Biochemist: The target is LolSOBPb, from Phlebotominae sand flies: MRYQYFILFAFFFLAYQTRAESPQRKCLRELEGTQVNCITYCTYNHYGFTNKNYKITKKHIEKFRDILIEYKAIPLSDNSKITNHIKACAKKAKSKVSNTTEEKCEKLVEYYKCVVDGKTLSWNLYAKVIDKYDKTFNV

The starting minibinder is: GFSPAEIAEIEAELKKLTDARLIIAYIYLQDRLSAILDSPNPKTPADKEEIVELEQALDTIEKVLMANQ

Structure prediction before any mutation:
């Protein structure tokens, strides 16, 4: 690439990067160096899967389920199965004592790992669906 | 694609990471894979090889995360 085209391309590319950012990209950029355990919380808060106080309510569980069904990670016929699975994972995360921000963020990592267990919810299908949902945001 | 020996080496390195780091690695690799797959450009032989390697790496991360459960 010629020098003048490289400079023009770099400027244009940088402008695009600063204007079109998804929750995953923003949370990674902001937290990767300092609060890596909080990236899951950060993305899940943007998605509506948890509130800003690290809490997972019925509304958040239903949103998570609805996204998985809408983007076809889970067939509609498994609505009750996936709902009960997410509820059980939320209950397990809630039962762990957490006092610091790091501990609260780690609970959401554990919640994610419980939900995406490779059995009820495939890791591959989860990742593809969340990537598509994530790209519907501009934060 | 990665050889079985290369996959074993990747797995050994992944086992040194915390679960939070493994999840971040998964996110980065999935984002890269999606960028290649969703691009309107024709896939080059290098792109096709990268797709295979990304899929192998993602599968390996998943296996390590499952083993940590």
């Amino acid at each position: 690439m010629r020098y003048q085209y490289f400079i023009l391309f770099a400027f244009f590319f940088l402008a695009y990067q600063t204007r079109a950012e998804s929750p995953q990209r923003k949370c990674l950029r902001e937290l990767e160096g300092t609060q890596v355990n909080c990236i899951t919380y950060c993305t899940y808060n943007h998605y509506g899967f948890t509130n800003k106080n690290y809490k997972i309510t019925k509304k958040h569980i239903e949103k998570f389920r609805d996204i998985l069904i809408e983007y076809k990670a889970i067939p509609l016929s498994d609505n009750s199965k996936i709902t009960n699975h997410i509820k059980a994972c939320a209950k397990k995360a809630k039962s762990k004592v957490s006092n610091t921000t790091e501990e609260k963020c780690e609970k959401l990592v554990e919640y994610y790992k419980c939900v995406v267990d490779g059995k009820t919810l495939s890791w591959n299908l989860y990742a593809k669906v969340i990537d598509k949902y994530d790209k519907t945001f501009n934060v | 694609g990665f050889s079985p020996a290369e996959i074993a080496e990747i797995e050994a390195e992944l086992k040194k990471l915390t679960d939070a780091r493994l999840i971040i690695a998964y996110i980065y690799l999935q984002d890269r894979l999606s960028a290649i797959l969703d691009s309107p450009n024709p896939k080059t032989p290098a792109d096709k090889e990268e797709i295979v390697e990304l899929e192998q790496a993602l599968d390996t991360i998943e296996k390590v995360l499952m083993a940590n459960q």

Structural biologist: All the structures and binding outcomes here are predicted, not measured.

Biochemist: Would a design with S34->H bind the target less well than the starting binder?

Structural biologist: Yes, it is predicted to bind less well. S34, on binder helix 2, hydrogen-bonds to target D131. The histidine design cannot be placed reliably, so loss of that bond is only a possible explanation. The starting binder remains the parent, meaning the best design so far, on which each change is made.

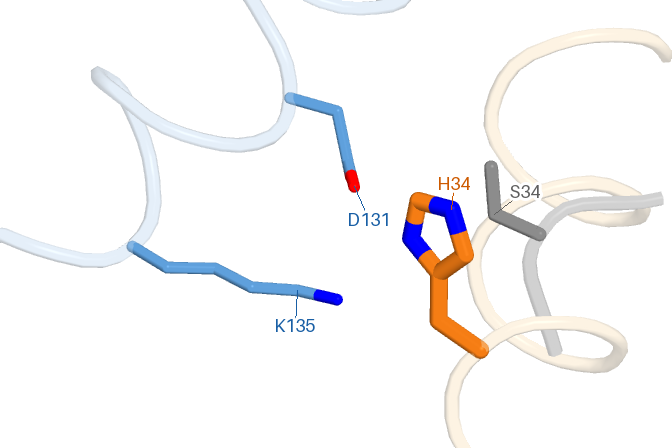
S34->H beside target D131 and K135, with the old side chain gray, the new one orange and target residues blue. The close-ups each come from a single predicted structure, whose polar contacts are dashed; a bond that most other predictions lack is treated as absent in the text.

Biochemist: How does Y26->Q affect affinity?

Structural biologist: Predicted affinity rises sharply. The tyrosine on helix 2 rests against target A127, whereas glutamine hydrogen-bonds to target Y112 and lies against W123. A slimmer, polar side chain seems to suit this spot, though the whole pose also shifts. Binder E9, A20 and Y28 gain contacts with target Y3, V36 and F11 respectively, while binder D31 loses its salt bridge to target K135 and binder L65 leaves W123. This design becomes the parent.

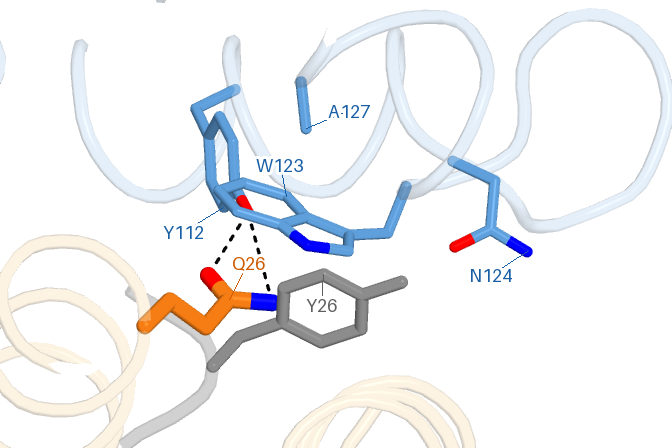
Y26->Q with target Y112, W123, N124 and A127.

Biochemist: Is R32->F good or bad for binding?

Structural biologist: Neither, in the prediction. R32 on helix 2 has no consistent partner on the target. Phenylalanine reaches target F9, but this aromatic contact brings no evident benefit, so R32 stays.

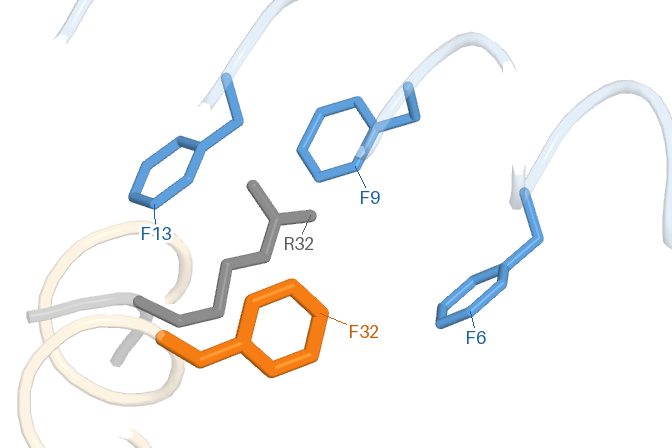
R32->F with target F6, F9 and F13.

Biochemist: Does I24->V undermine what the parent does well?

Structural biologist: No, it builds on it, with better predicted binding. Isoleucine on helix 2 touches target F11, L28, V36 and I39, while valine, one carbon smaller, keeps only L28. Those losses don't explain the gain, although a compact side chain may sit more comfortably against this hydrophobic patch. V24 is carried forward.

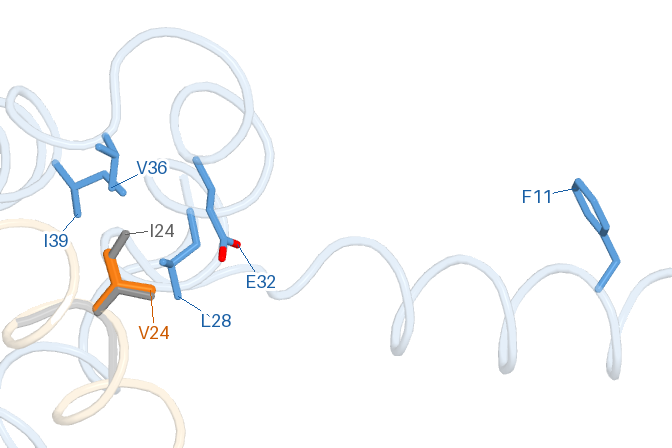
I24->V with target F11, L28, E32, V36 and I39.

Biochemist: What is the expected outcome of Q26->F relative to the parent?

Structural biologist: Binding is likely to be greatly impaired. In this parent, glutamine hydrogen-bonds to target Y112 and W123. Phenylalanine lies against W123 and A127 but can make neither bond. Binder Q30, L58 and E62 also lose interactions with W123, although binder L65 gains one. Since tyrosine and phenylalanine both fare far worse than glutamine, I infer that the site prefers an amide to a bulky ring. Q26 stays.

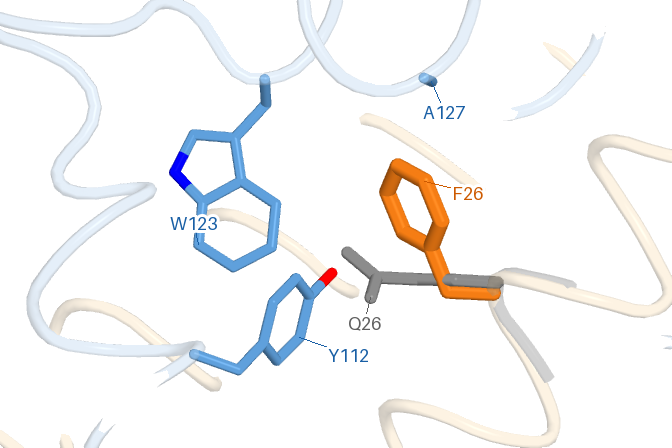
Q26->F with target Y112, W123 and A127.

Biochemist: Does the binder hold the target better with L58->K?

Structural biologist: No, modelled binding is about the same. Leucine on helix 3 leans on target W123, whereas lysine only grazes N124 and A127. The pose shifts: binder Q30 trades W123 for target K128 and D131, and binder D31 gains a salt bridge to target K135. Binder D38 escapes the like charge of D131, but binder E62 loses its hydrogen bond to the W123 backbone. The gains and losses may cancel, and the parent keeps L58.

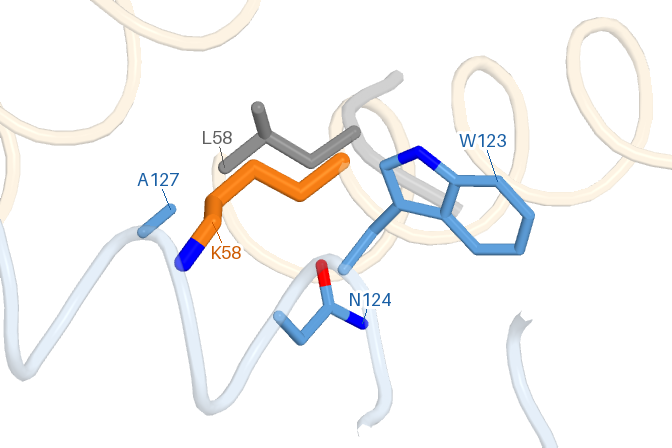
L58->K with target W123, N124 and A127.

Biochemist: Would the I23->V design bind less well than the parent?

Structural biologist: No, it is expected to bind about as well. Isoleucine on helix 2 meets target V109 and Y112, and the shorter valine meets only Y112. That suggests the V109 contact is dispensable, but trimming offers no advantage, so I23 remains.

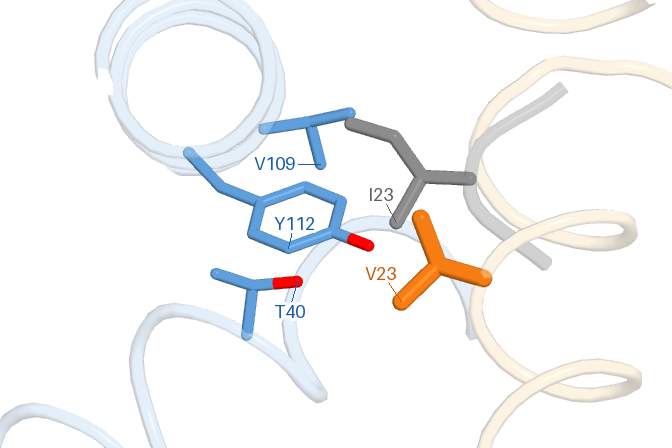
I23->V with target T40, V109 and Y112.

Biochemist: What does R21->N do to affinity?

Structural biologist: It has no discernible effect on computed affinity. Arginine on helix 2 lies against target V36, which asparagine hardly reaches. Binder D31 also loses its salt bridge to target R25. Neither interaction looks decisive here, and the parent is unchanged.

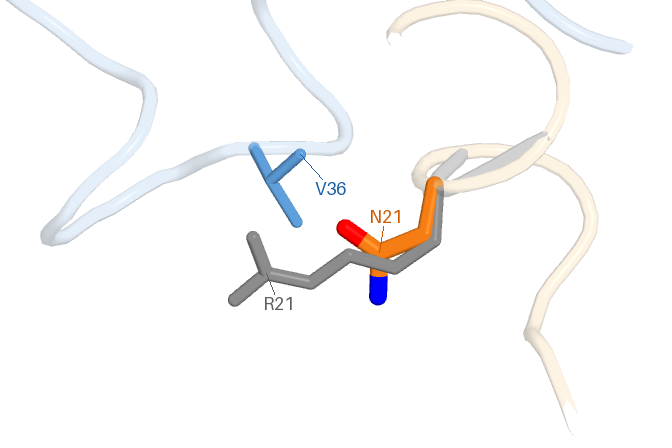
R21->N near target V36, with the parent overlaid on the new pose.

Biochemist: Good or bad for binding: D19->N?

Structural biologist: Neither good nor bad, as modelled. Aspartate on helix 2 forms a salt bridge with target K113 but also sits near the negative target E110. Asparagine still touches K113 while giving up both attraction and repulsion, perhaps an even trade. Binder L65 adds a backbone hydrogen bond to K113. The parent retains D19.

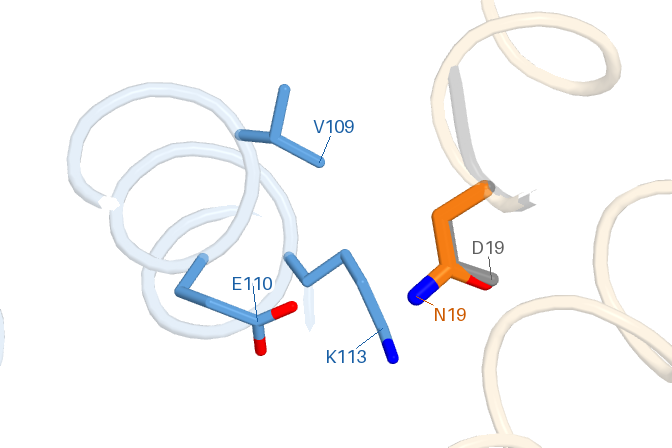
D19->N near target V109, E110 and K113, with the parent overlaid on the new pose.

Biochemist: Does Q30->Y undercut the parent's hold on the target?

Structural biologist: No, it is predicted to strengthen it. Glutamine on helix 2 contacts target W123 and A127. Tyrosine keeps both and extends along that target helix to K128 and D131. The ring's broader coverage plausibly outweighs the loss of the hydrogen bond from binder E62 to the W123 backbone. Y30 joins Q26 and V24 in the parent.

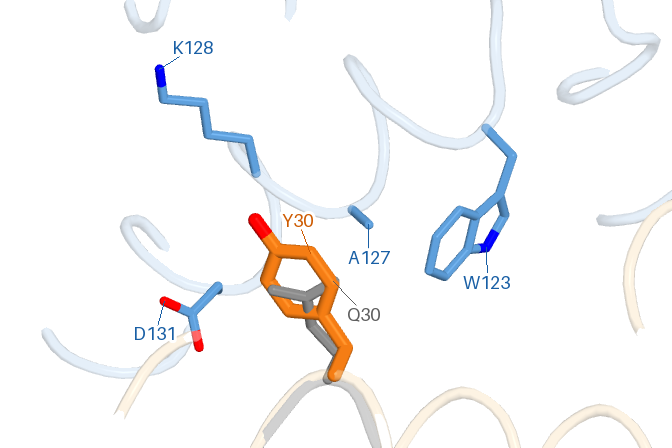
Q30->Y with target W123, A127, K128 and D131.

Biochemist: What should we expect from Y28->K?

Structural biologist: Binding is likely comparable to the parent's. Tyrosine on helix 2 rests on target L28 and hydrogen-bonds to target E32. Lysine seems to fill both roles, touching the leucine and offering its charged tip to E32 in a salt bridge. Binder M66 also picks up target K113, but there is no net gain, and Y28 stays.

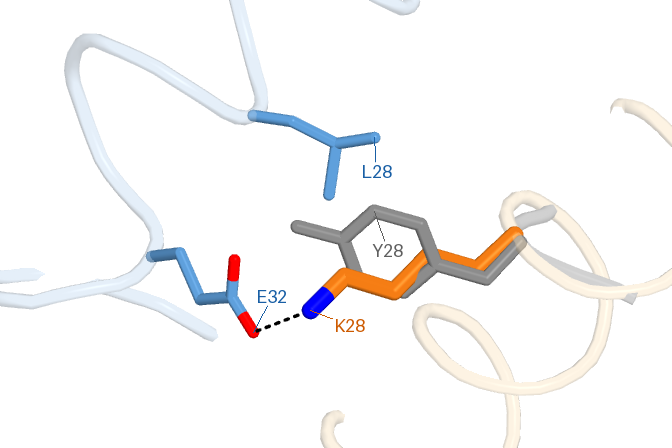
Y28->K with target L28 and E32.

Biochemist: Is binding better with Q69->E?

Structural biologist: No, it is predicted to be about the same. Glutamine, in the loop that ends the binder, touches target K113 and hydrogen-bonds to its backbone. Glutamate merely brushes target K92 and K113. Meanwhile, binder L65 gains a backbone hydrogen bond to K113 and binder M66 settles against that lysine, which may compensate. Q69 is kept.

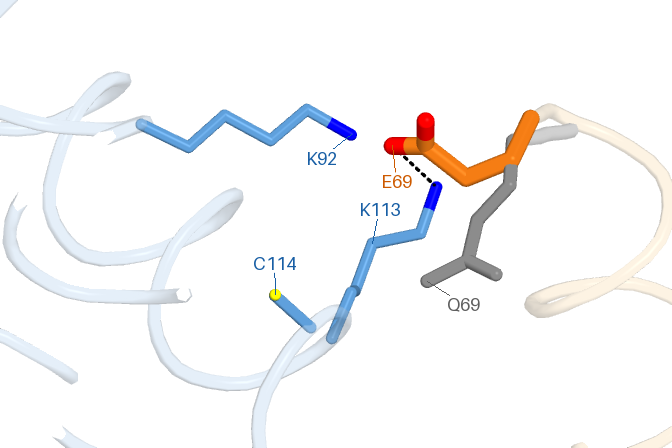
Q69->E with target K92, K113 and C114.

Biochemist: Would D31->Q make the design bind less well?

Structural biologist: No, about as well, by the prediction. Aspartate on helix 2 pairs with the positive target R25 but lies close to the negative target D131. Glutamine replaces this mixed electrostatic arrangement with a hydrogen bond to target Q24, apparently of similar worth. The parent keeps D31.

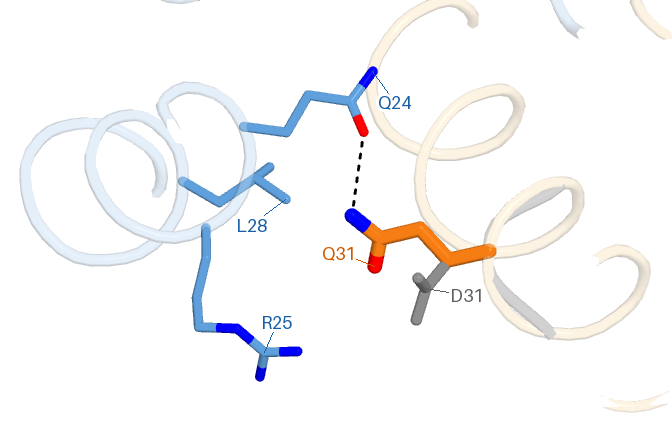
D31->Q with target Q24, R25 and L28.

Biochemist: How would you evaluate the effect of Y30->M on affinity?

Structural biologist: Predicted affinity decreases. Methionine preserves tyrosine's contacts with target W123 and A127 but loses K128 and D131. Binder D31 is no longer near the like charge of D131, yet that doesn't rescue the design. Methionine covers the same limited patch as glutamine, supporting the idea that the ring's wider coverage matters. Y30 stays.

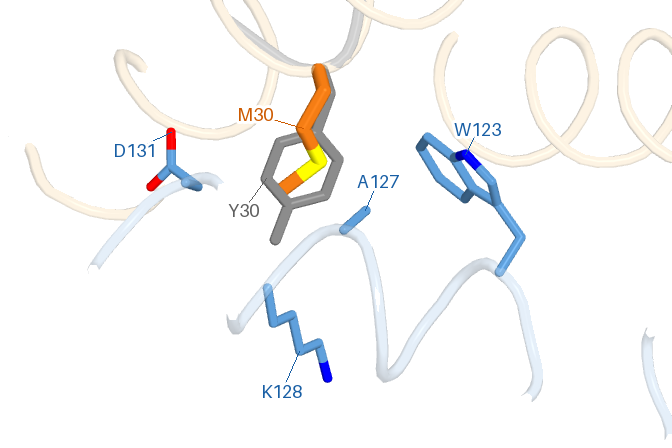
Y30->M near target W123, A127, K128 and D131, with the parent overlaid on the new pose.

Biochemist: Is E62->R good for binding, or bad?

Structural biologist: The prediction says neither. Glutamate and arginine both lie against target W123 from binder helix 3, and binder M66 gains a contact with target K113. Tolerance of a full charge reversal suggests that charge matters little at this position. The change is not carried forward.

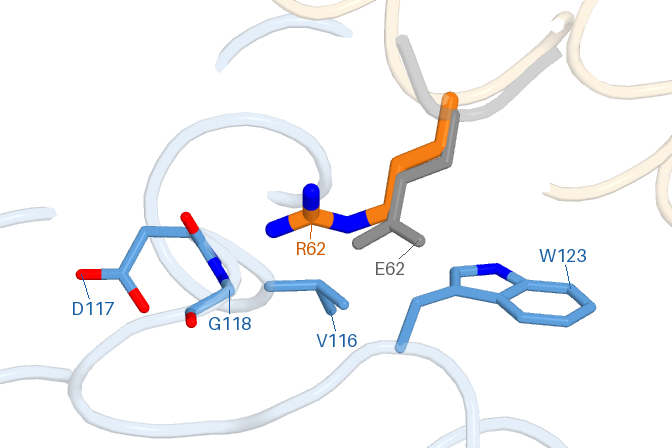
E62->R with target V116, D117, G118 and W123.

Biochemist: Does E62->N undermine the parent?

Structural biologist: No, its modelled binding keeps pace. The shorter, neutral asparagine still reaches target W123, as glutamate does. Binder L65 gains a contact with target Y112 and a backbone hydrogen bond to target K113, which binder M66 now touches too. These additions yield no clear advantage, so E62 remains.

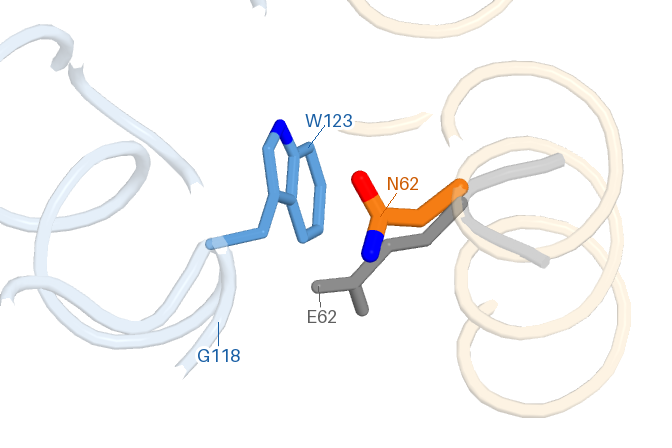
E62->N with target G118 and W123.

Biochemist: What binding outcome is expected for V24->L?

Structural biologist: Binding is likely impaired relative to the parent. Valine sits against target L28, whereas leucine meets target E32 and V36 instead. Binder D31 loses its salt bridge to target R25, though other designs tolerate that loss. With isoleucine and leucine each trailing valine, the likelier reading is that larger side chains fit this spot less well. V24 stays.

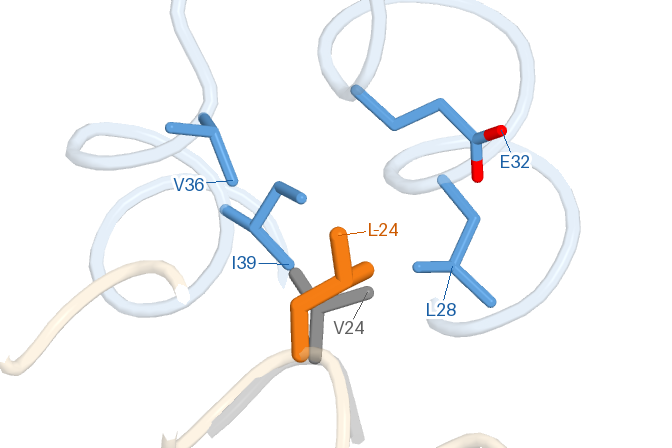
V24->L with target L28, E32, V36 and I39.

Biochemist: Does the design bind better with D31->L?

Structural biologist: No, computed binding is about the same. Leucine gives up aspartate's salt bridge with target R25 and its repulsion from target D131, and only skims those two and target Q24 and L28. As with glutamine, removing the charge seems to cost about as much as it saves. D31 is retained.

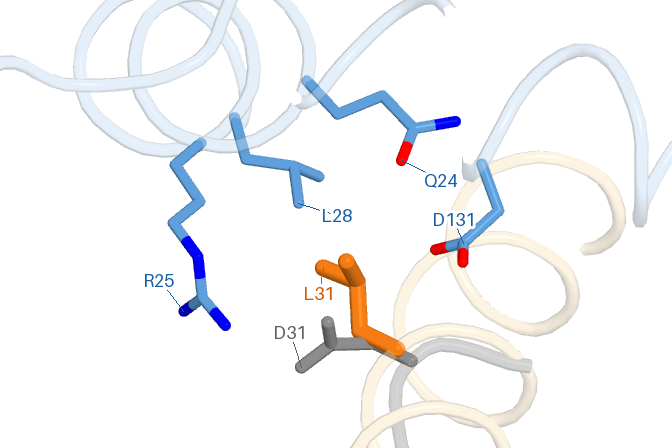
D31->L with target Q24, R25, L28 and D131.

Biochemist: Which design comes out best overall?

Structural biologist: The one with I24->V + Y26->Q + Q30->Y. It is predicted to bind far better than the starting binder, and its interface is modelled with confidence. Its sequence is: GFSPAEIAEIEAELKKLTDARLIVAQIYLYDRLSAILDSPNPKTPADKEEIVELEQALDTIEKVLMANQ

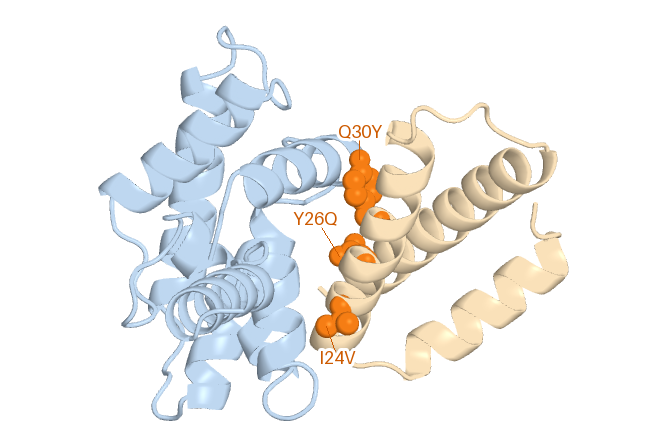
The whole final complex, with the target pale blue, the binder pale orange and the side chains that differ from the start as orange spheres.

Biochemist: So what does this target want from a binder?

Structural biologist: The predictions favor an interface carried mainly by binder helix 2, with three clear preferences. Position 26 does best with glutamine, which hydrogen-bonds to target Y112 beside W123. Position 30 favors a broad tyrosine ring spanning target W123, A127, K128 and D131. Position 24 favors a compact, hydrophobic valine against target L28.

The surrounding binder positions are more forgiving, at least one change at a time. Position 23 accepts isoleucine or valine against target Y112, and position 28 accepts tyrosine or lysine, each combining a nonpolar body with a polar tip for target E32. The binder's salt bridges from D19 and D31 appear replaceable, perhaps because each aspartate also lies near an acidic target residue. Helix 3 adds contacts around target W123 and D117, with little preference among the side chains tried at binder positions 58 and 62.

For predicted binding, avoid tyrosine or phenylalanine at 26 above all, then isoleucine or leucine at 24 and glutamine or methionine at 30. At 34, keep the serine that hydrogen-bonds to target D131 in preference to histidine, although the structural reason there remains uncertain.